# A minibinder against a Parvularcula TIGR02301 family protein

The target, a TIGR02301 family protein from Parvularcula, or possibly one domain of it: MLALAALLLALQADPPPSTAPDAKAVFEERQEDLITLAGALGGLHRLNQLCPGYGRVSIFRDRMKEIIDGEKPPRDTREQMIANFNTGYRRMTRLHFTCSAQAEADFRSEALAAYSVSEKLSAPLLVR

The starting binder, 63 residues long: MPTPEEIRRAFDRPDDGASRRFAGLSRAERSEVLLENLALLLELIDNPGDPEAEARYFAQIAM

Computed backbone of the complex, before any changes:
């Protein structure tokens, strides 16, 4: 008679995981990915200055601004994006003085890094 | 070499005329523009001197 309640509680002992921690984790991962993207764009900005033939010198800085303006990230994320853009820019400045073969290889590596993280950032936004 | 403060100001400025072209774009559309830009950049880097790769890349970034 009352033993059925204990049985039903045992079947309900393992509720599905909460979505609330997953939602916060997803948001925080997106902020980190935006910061990663900013670093790659900063590197591309410097390498585009060194290696002509890829358009306006400011194109990747402009793309960074367009992303920030659309994402409207929290101030802490925005500041880290700007700081990491500068970090990526300064890193390429220290590594390269001319458009050498290694500068072109790093151009490709930064473009691929930016592409990979941009693909990750775009996937949740493709709602069809 | 730009200072950290000069870099920060470039991103703190309100939309100018060029950014105003994209003011109506959603977050998703802005992300897609960047993604396409990078895809065509990689194609151009991997195919130097290819006139079709150049044409696609420069058409994309002219927008």

The site is mostly helical. Binder helix 2 lies along a largely hydrophobic stretch of the target, from Leu125 past Ile67, Tyr115 and Phe60 to Tyr54, where helix 3 joins it. Helix 1 meets a second patch around target Met64, Ile82 and Phe85, and the binder's connecting loop passes charged target residues such as Lys65 and Glu66.

All structures and binding outcomes here come from computation, and none from experiment. Each design makes substitutions in the incumbent, the best binder so far, and is compared with it.

## Helix 2 and the connecting loop

The first substitution, asparagine 37 to threonine in helix 2, outperforms the starting binder in silico. Both side chains hydrogen-bond to target Arg63, so the local contact does not explain the gain. Elsewhere, binder Ser19 and Arg30 gain polar contacts with target Glu66, although binder Asp16 also approaches that like charge. Threonine's branched shape may seat the helix a little differently. Thr37 is carried forward.

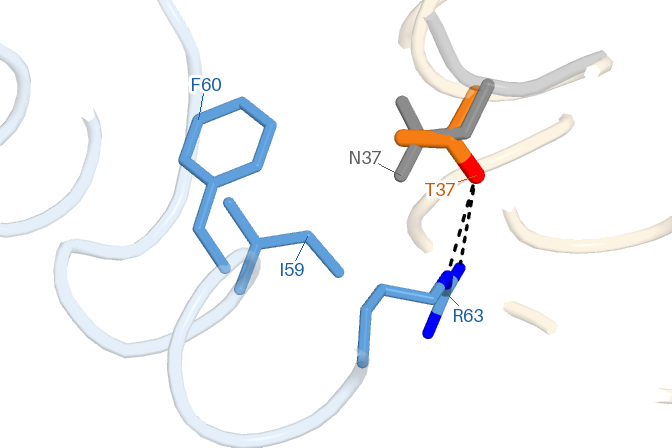
Asparagine 37 to threonine beside target Ile59, Phe60 and Arg63, with the old side chain gray, the new one orange and target residues blue. Only one of the repeated predictions is pictured each time, with dashes for its possible hydrogen bonds; the text goes by what most predictions agree on, which may be fewer bonds.

Phenylalanine 22 to histidine, in the loop, underperforms badly in silico. The phenyl ring rests against target Glu66, whereas the histidine variant has no reliably predicted placement on the target. Histidine is smaller and more polar, but this one contact hardly accounts for so large an effect. Phe22 stays.

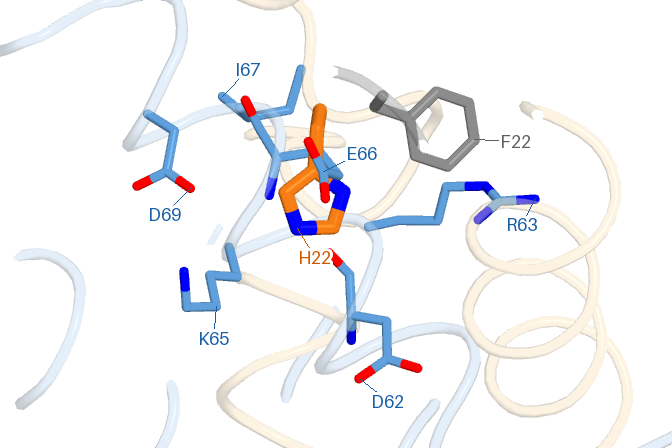
Phenylalanine 22 to histidine, overlaid on the earlier pose near target Lys65, Glu66 and Asp69.

## Helix 1 and the ends of helix 2

With proline 4 to arginine, in helix 1, the design is level with the incumbent in silico. Proline only grazes target Asn86 and Arg90, and arginine finds no lasting partner, as might be expected beside another positive charge. The substitution is dropped.

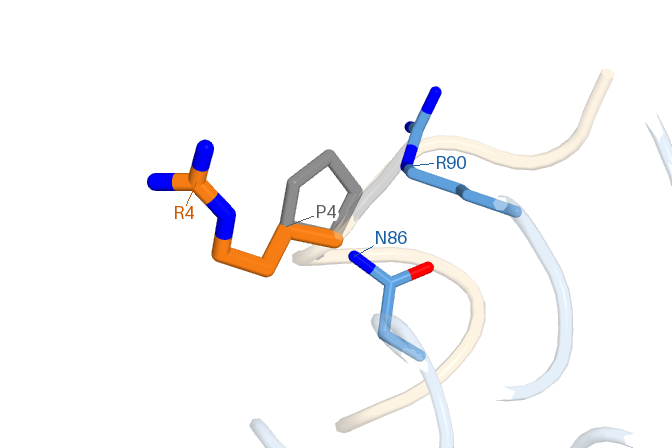
Proline 4 to arginine near target Asn86 and Arg90.

Pairing phenylalanine 11 to isoleucine in helix 1 with aspartate 46 to arginine in helix 2 makes little difference in silico. Isoleucine retains target Met64 and Lys65 and touches Ile68, but gives up the ring's contacts with Arg61, Ile82 and Phe85. The charge reversal removes a salt bridge to target Arg108. A new one between binder Arg8 and target Glu79 may partly compensate. Neither substitution is kept.

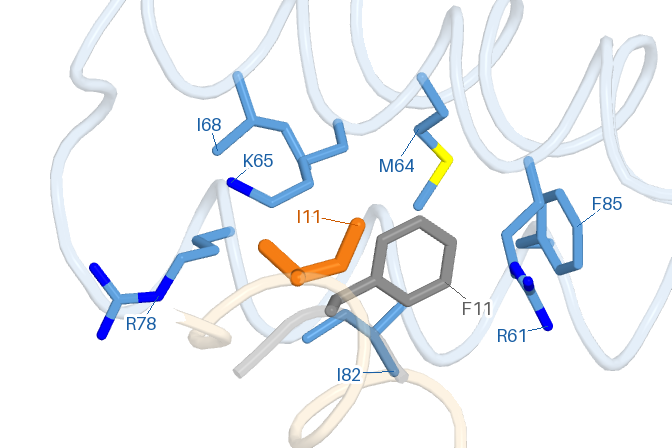
Phenylalanine 11 to isoleucine among target Met64, Lys65, Ile68, Ile82 and Phe85.

Proline 4 to valine ties with the incumbent in silico. Valine makes firmer contact with target Asn86 than proline does, to no net benefit. Since arginine is tolerated too, this position probably contributes little, and the proline remains.

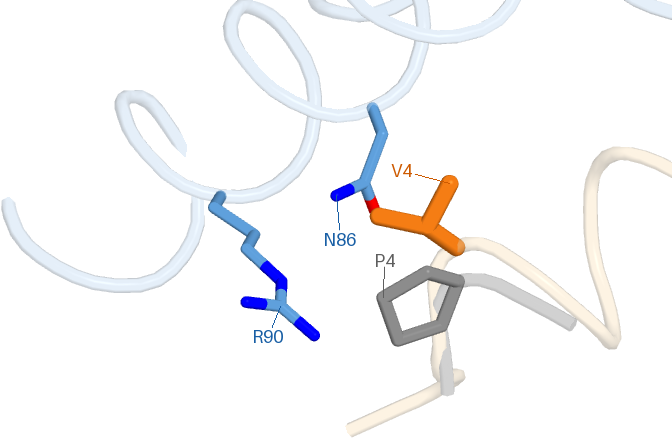
Proline 4 to valine beside target Asn86 and Arg90.

Further along helix 1, alanine 10 to leucine also leaves performance in silico about unchanged. Alanine skims target Arg61 and Lys65, while leucine lies against Arg61. An arginine's hydrocarbon stem can accommodate leucine, but binder Arg13 now approaches the same positive charge, perhaps offsetting any benefit. Ala10 is retained.

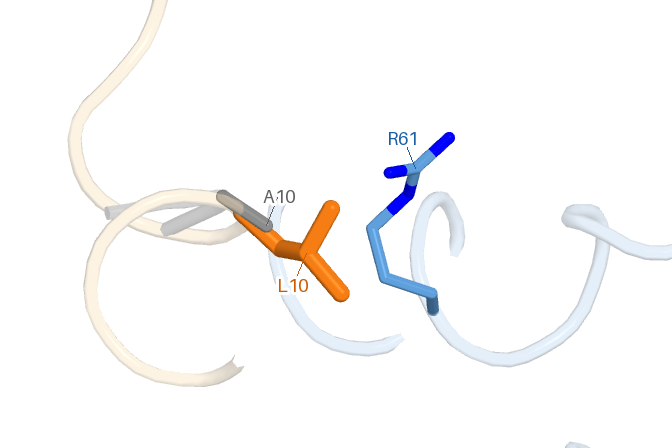
Alanine 10 to leucine next to target Arg61.

Isoleucine 45 to tryptophan, late in helix 2, matches the incumbent in silico without replacing it. The indole preserves isoleucine's contacts with target Tyr54, Phe107 and Arg108, reaches Ala111 and adds a hydrogen bond to Tyr54. However, binder Leu41 leaves target Phe60, and binder Arg30 loses its backbone partner at target Glu66. The larger ring seems to fit at its neighbors' expense.

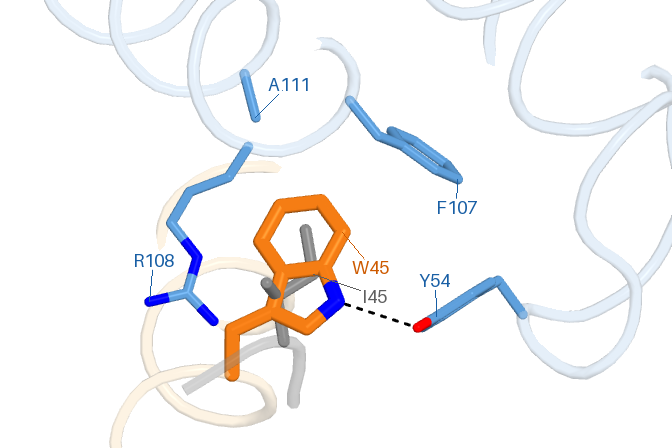
Isoleucine 45 to tryptophan among target Tyr54, Phe107, Arg108 and Ala111.

## The rim of the interface

The next design combines proline 2 to leucine, near the N-terminus, with phenylalanine 58 to arginine in helix 3, and comes out even in silico. Proline lies against target Tyr89; leucine meets target His45 and hydrogen-bonds to Tyr89 through its backbone. Arg58 exchanges the ring's packing against target Tyr54 and Gly55 for a hydrogen bond to the Gly53 backbone. These look like comparable trades, and neither is adopted.

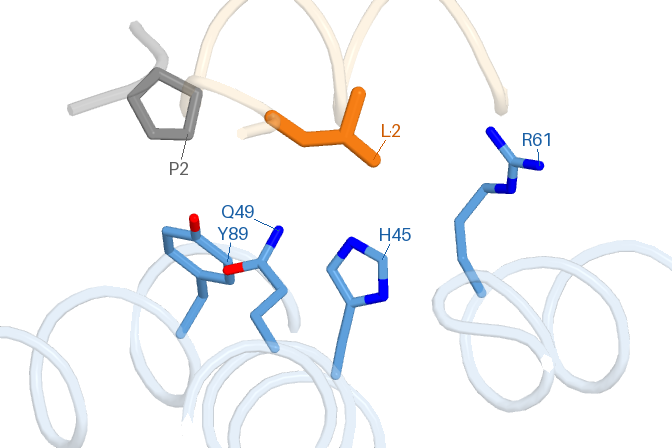
Proline 2 to leucine near target His45, Gln49, Arg61 and Tyr89, with the old binder overlaid on the new pose.

In helix 3, glutamine 60 to tryptophan neither outperforms nor underperforms the incumbent in silico. The glutamine's backbone hydrogen bond to target Arg63 gives way to a glancing contact, so the large ring apparently finds nothing to fill. Gln60 stays.

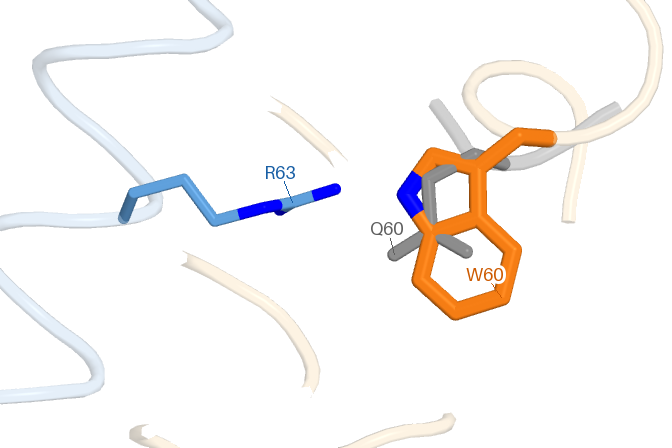
Glutamine 60 to tryptophan beside target Arg63.

Glutamate 32 to methionine, in helix 2, is likewise neutral in silico. Methionine settles against target Leu126, which glutamate only brushes. The nonpolar pairing is chemically sensible but may be too peripheral to matter, and it is not retained.

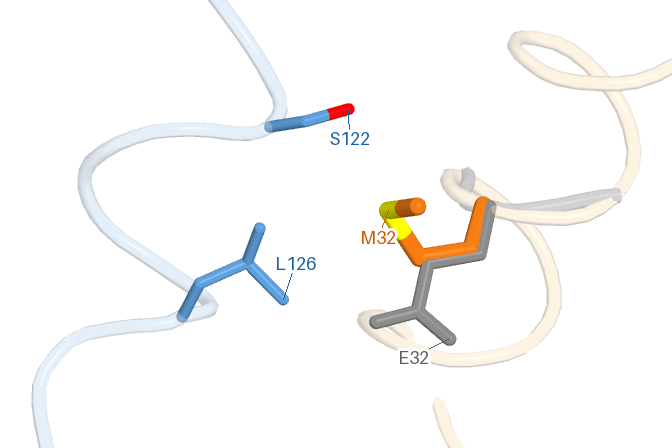
Glutamate 32 to methionine near target Ser122 and Leu126.

## The inward face of helix 2

Leucine 34 to proline in helix 2, together with glutamine 60 to methionine in helix 3, underperforms by a wide margin in silico. Binder Leu34 normally nestles among target Leu37, Arg63 and Ile67, and binder Gln60 bonds to that arginine through its backbone. The variant yields no dependable complex. Proline is the likelier cause, since it interrupts helical hydrogen bonding and position 60 tolerates tryptophan, but the pair is not separated. Both are discarded.

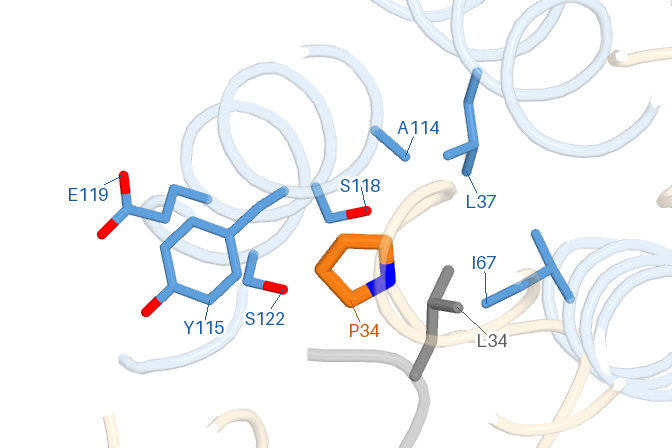
Leucine 34 to proline, overlaid on the earlier pose near target Leu37, Ile67, Tyr115 and Ser118.

Isoleucine 7 to alanine in helix 1, with serine 31 to tryptophan in helix 2, outperforms the incumbent in silico. Serine scarcely reaches target Ile67, Ser122 and Leu125. Tryptophan fills the space between them, also contacts target Leu34, Leu37, Ser118 and Leu121, and hydrogen-bonds to Glu71. A hydrophobic hollow with an acidic edge suits an indole, with its broad face and NH donor.

Meanwhile, position 7 moves from target Asn86 to Tyr89 and Arg90, the binder's N-terminus resettles, and binder Phe11 and Asp12 lose their bonds to target Arg78. Filling the hollow plausibly drives the gain, though neither substitution is tested alone. Both enter the new incumbent.

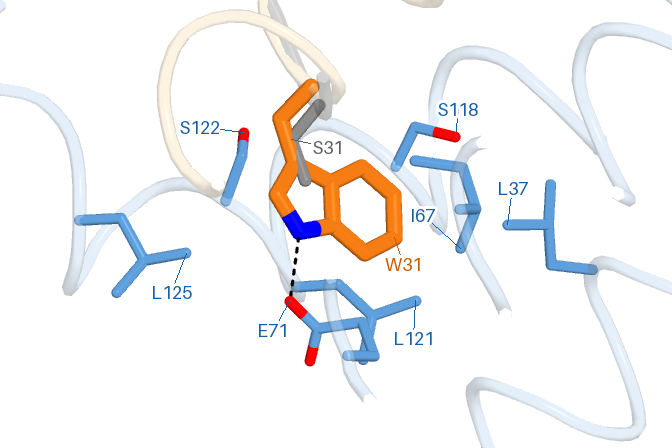
Serine 31 to tryptophan among target Leu37, Ile67, Glu71, Leu121 and Leu125.

Glutamate 32 to leucine plus leucine 34 to arginine, both in helix 2, underperforms severely in silico. In the incumbent, Glu32 touches target Leu126 and Leu34 occupies its site by target Leu37, Arg63 and Ile67; the variant cannot be placed with any certainty. Burying a positive charge beside Arg63 is the more probable problem, given that position 32 earlier accepts methionine. The incumbent stands.

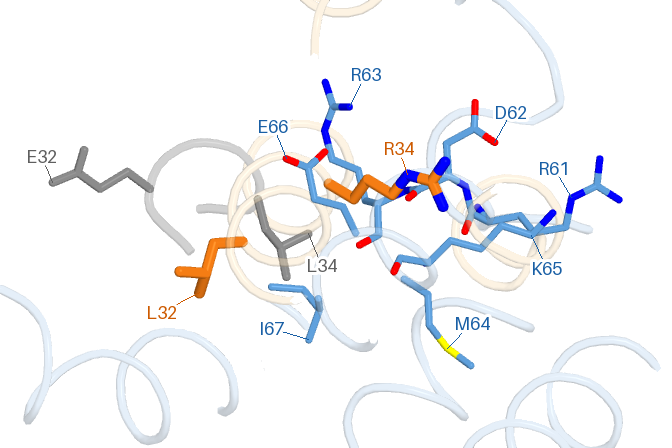
Glutamate 32 to leucine and leucine 34 to arginine, overlaid on the earlier pose near target Arg63, Glu66 and Ile67.

Threonine 37 to tryptophan performs about as well as the incumbent in silico. It trades the hydrogen bond to target Arg63 for packing against target Leu41, Phe60 and Arg63. The position evidently has room, and the added nonpolar contact may balance the lost bond. Thr37 stays.

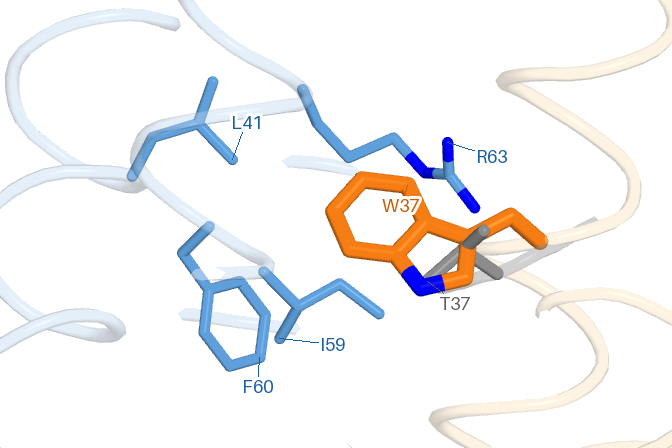
Threonine 37 to tryptophan beside target Leu41, Phe60 and Arg63.

Making helix 2 more acidic, with arginine 30 to glutamate and alanine 39 to glutamate, has no appreciable effect in silico. Position 30 loses a salt bridge to target Asp69 and a hydrogen bond to the target's Glu66 backbone, and now simply touches Glu66. Glu39 contacts target Tyr115 as alanine does. Both charges can probably remain solvated at the helix's flanks. Neither is carried forward.

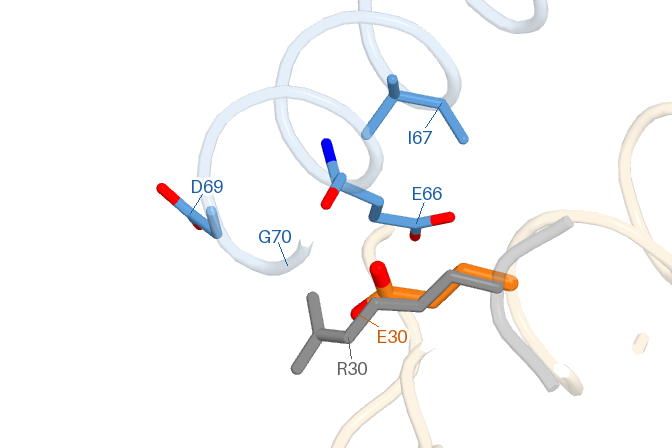
Arginine 30 to glutamate near target Glu66, Asp69 and Gly70.

For leucine 34 to asparagine in helix 2, combined with tyrosine 57 to methionine in helix 3, the result is heavy underperformance in silico. Asparagine hydrogen-bonds to target Arg63 but abandons leucine's packing against target Leu37 and Ile67. Methionine loses tyrosine's hydrogen bond to the target's Tyr54 backbone and only skims Tyr54 and Ile59. The binder also shifts on the target. Either loss could be responsible, and both substitutions are rejected.

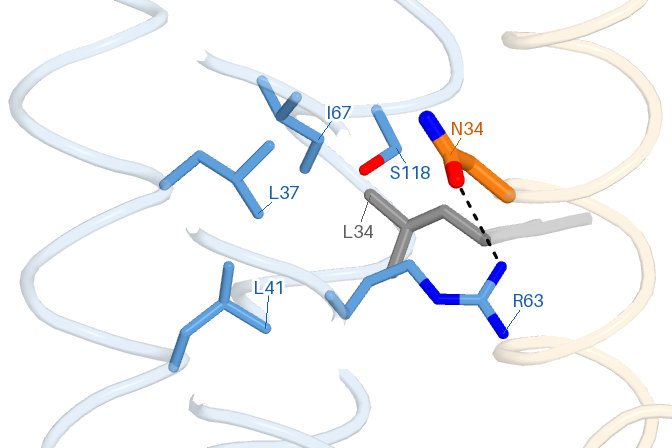
Leucine 34 to asparagine among target Leu37, Leu41, Arg63 and Ile67.

## The loop and the middle of helix 2

Back in the loop, phenylalanine 22 to lysine keeps pace with the incumbent in silico and is not adopted. Lysine makes only faint contact with target Glu66, with no salt bridge. An aromatic ring is therefore not essential in this background, and the contacts leave histidine's poor showing in the earlier one unexplained.

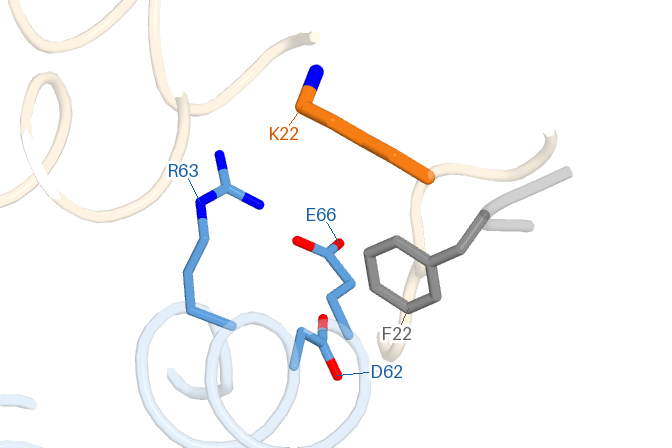
Phenylalanine 22 to lysine near target Asp62, Arg63 and Glu66.

On its own, leucine 38 to arginine greatly underperforms in silico. The leucine sits mid-helix against target Phe60, Ala114 and Tyr115, and with arginine no convincing bound arrangement emerges. A long, charged side chain presumably cannot be solvated in this nonpolar pocket. Leu38 stays.

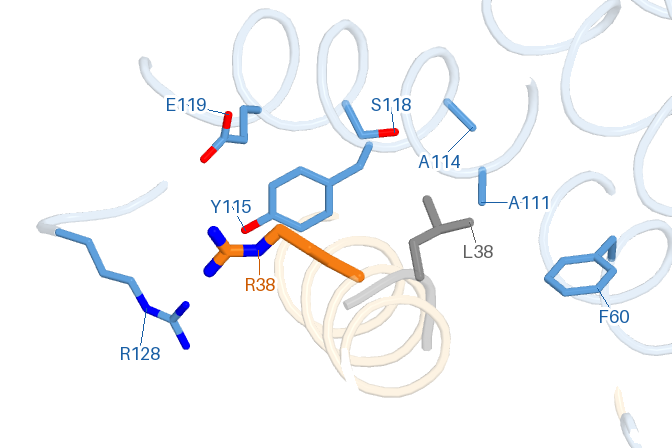
Leucine 38 to arginine, overlaid on the earlier pose near target Phe60, Ala114 and Tyr115.

Arginine 13 to leucine, in the loop, is on a par with the incumbent in silico. The arginine's backbone hydrogen bond to target Arg61 dwindles to a slight touch, suggesting that this bond contributes little. The incumbent is unchanged.

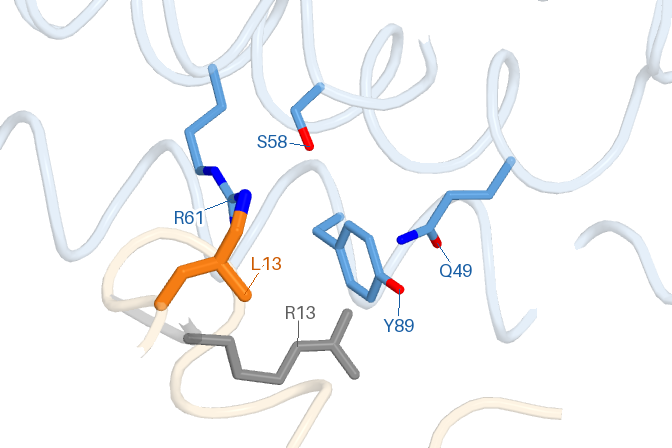
Arginine 13 to leucine near target Ser58, Arg61 and Tyr89.

## What the target favors

The best design carries Ala7, Trp31 and Thr37, has a confidently predicted interface, and far outperforms the starting binder in silico.

Its sequence is: MPTPEEARRAFDRPDDGASRRFAGLSRAERWEVLLETLALLLELIDNPGDPEAEARYFAQIAM

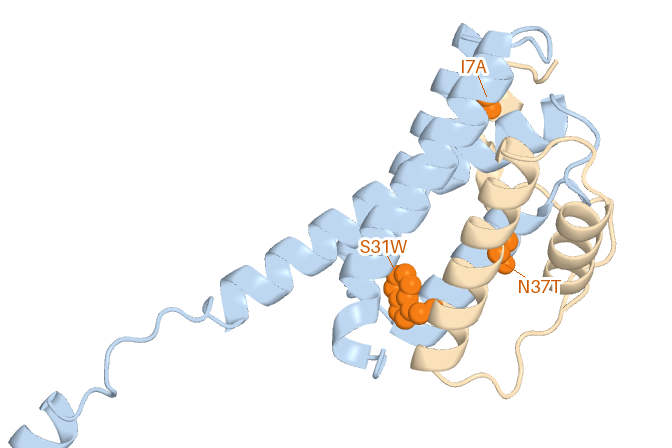
The final complex, with the target pale blue, the binder pale orange and side chains that differ from the start as orange spheres.

The predictions favor a helix with a continuous hydrophobic face. Binder position 31 appears to suit tryptophan, which fills the hollow by target Ile67 and Leu125 and bonds to Glu71, although its gain comes together with Ala7. Leucine is favored at binder position 38, and probably at 34, where every replacement fares much worse but always alongside another substitution. Threonine is preferred to asparagine at 37, and tryptophan does about as well.

Binder Leu35, Leu41, Leu42 and Ile45 extend that face from target Tyr115 toward Phe107 and Tyr54, and binder Tyr57 is worth preserving against target Tyr54. On the second patch, binder Phe11 supplies hydrophobic packing, though a design with isoleucine there holds level.

The predictions argue against charge in the pocket at position 38, proline or polar side chains at 34, and histidine at 22. Extra bulk around the rim brings no predicted advantage, and designs lacking the salt bridge from binder Arg30 or Asp46 hold their ground. What the models chiefly favor is well-filled nonpolar space beneath helix 2.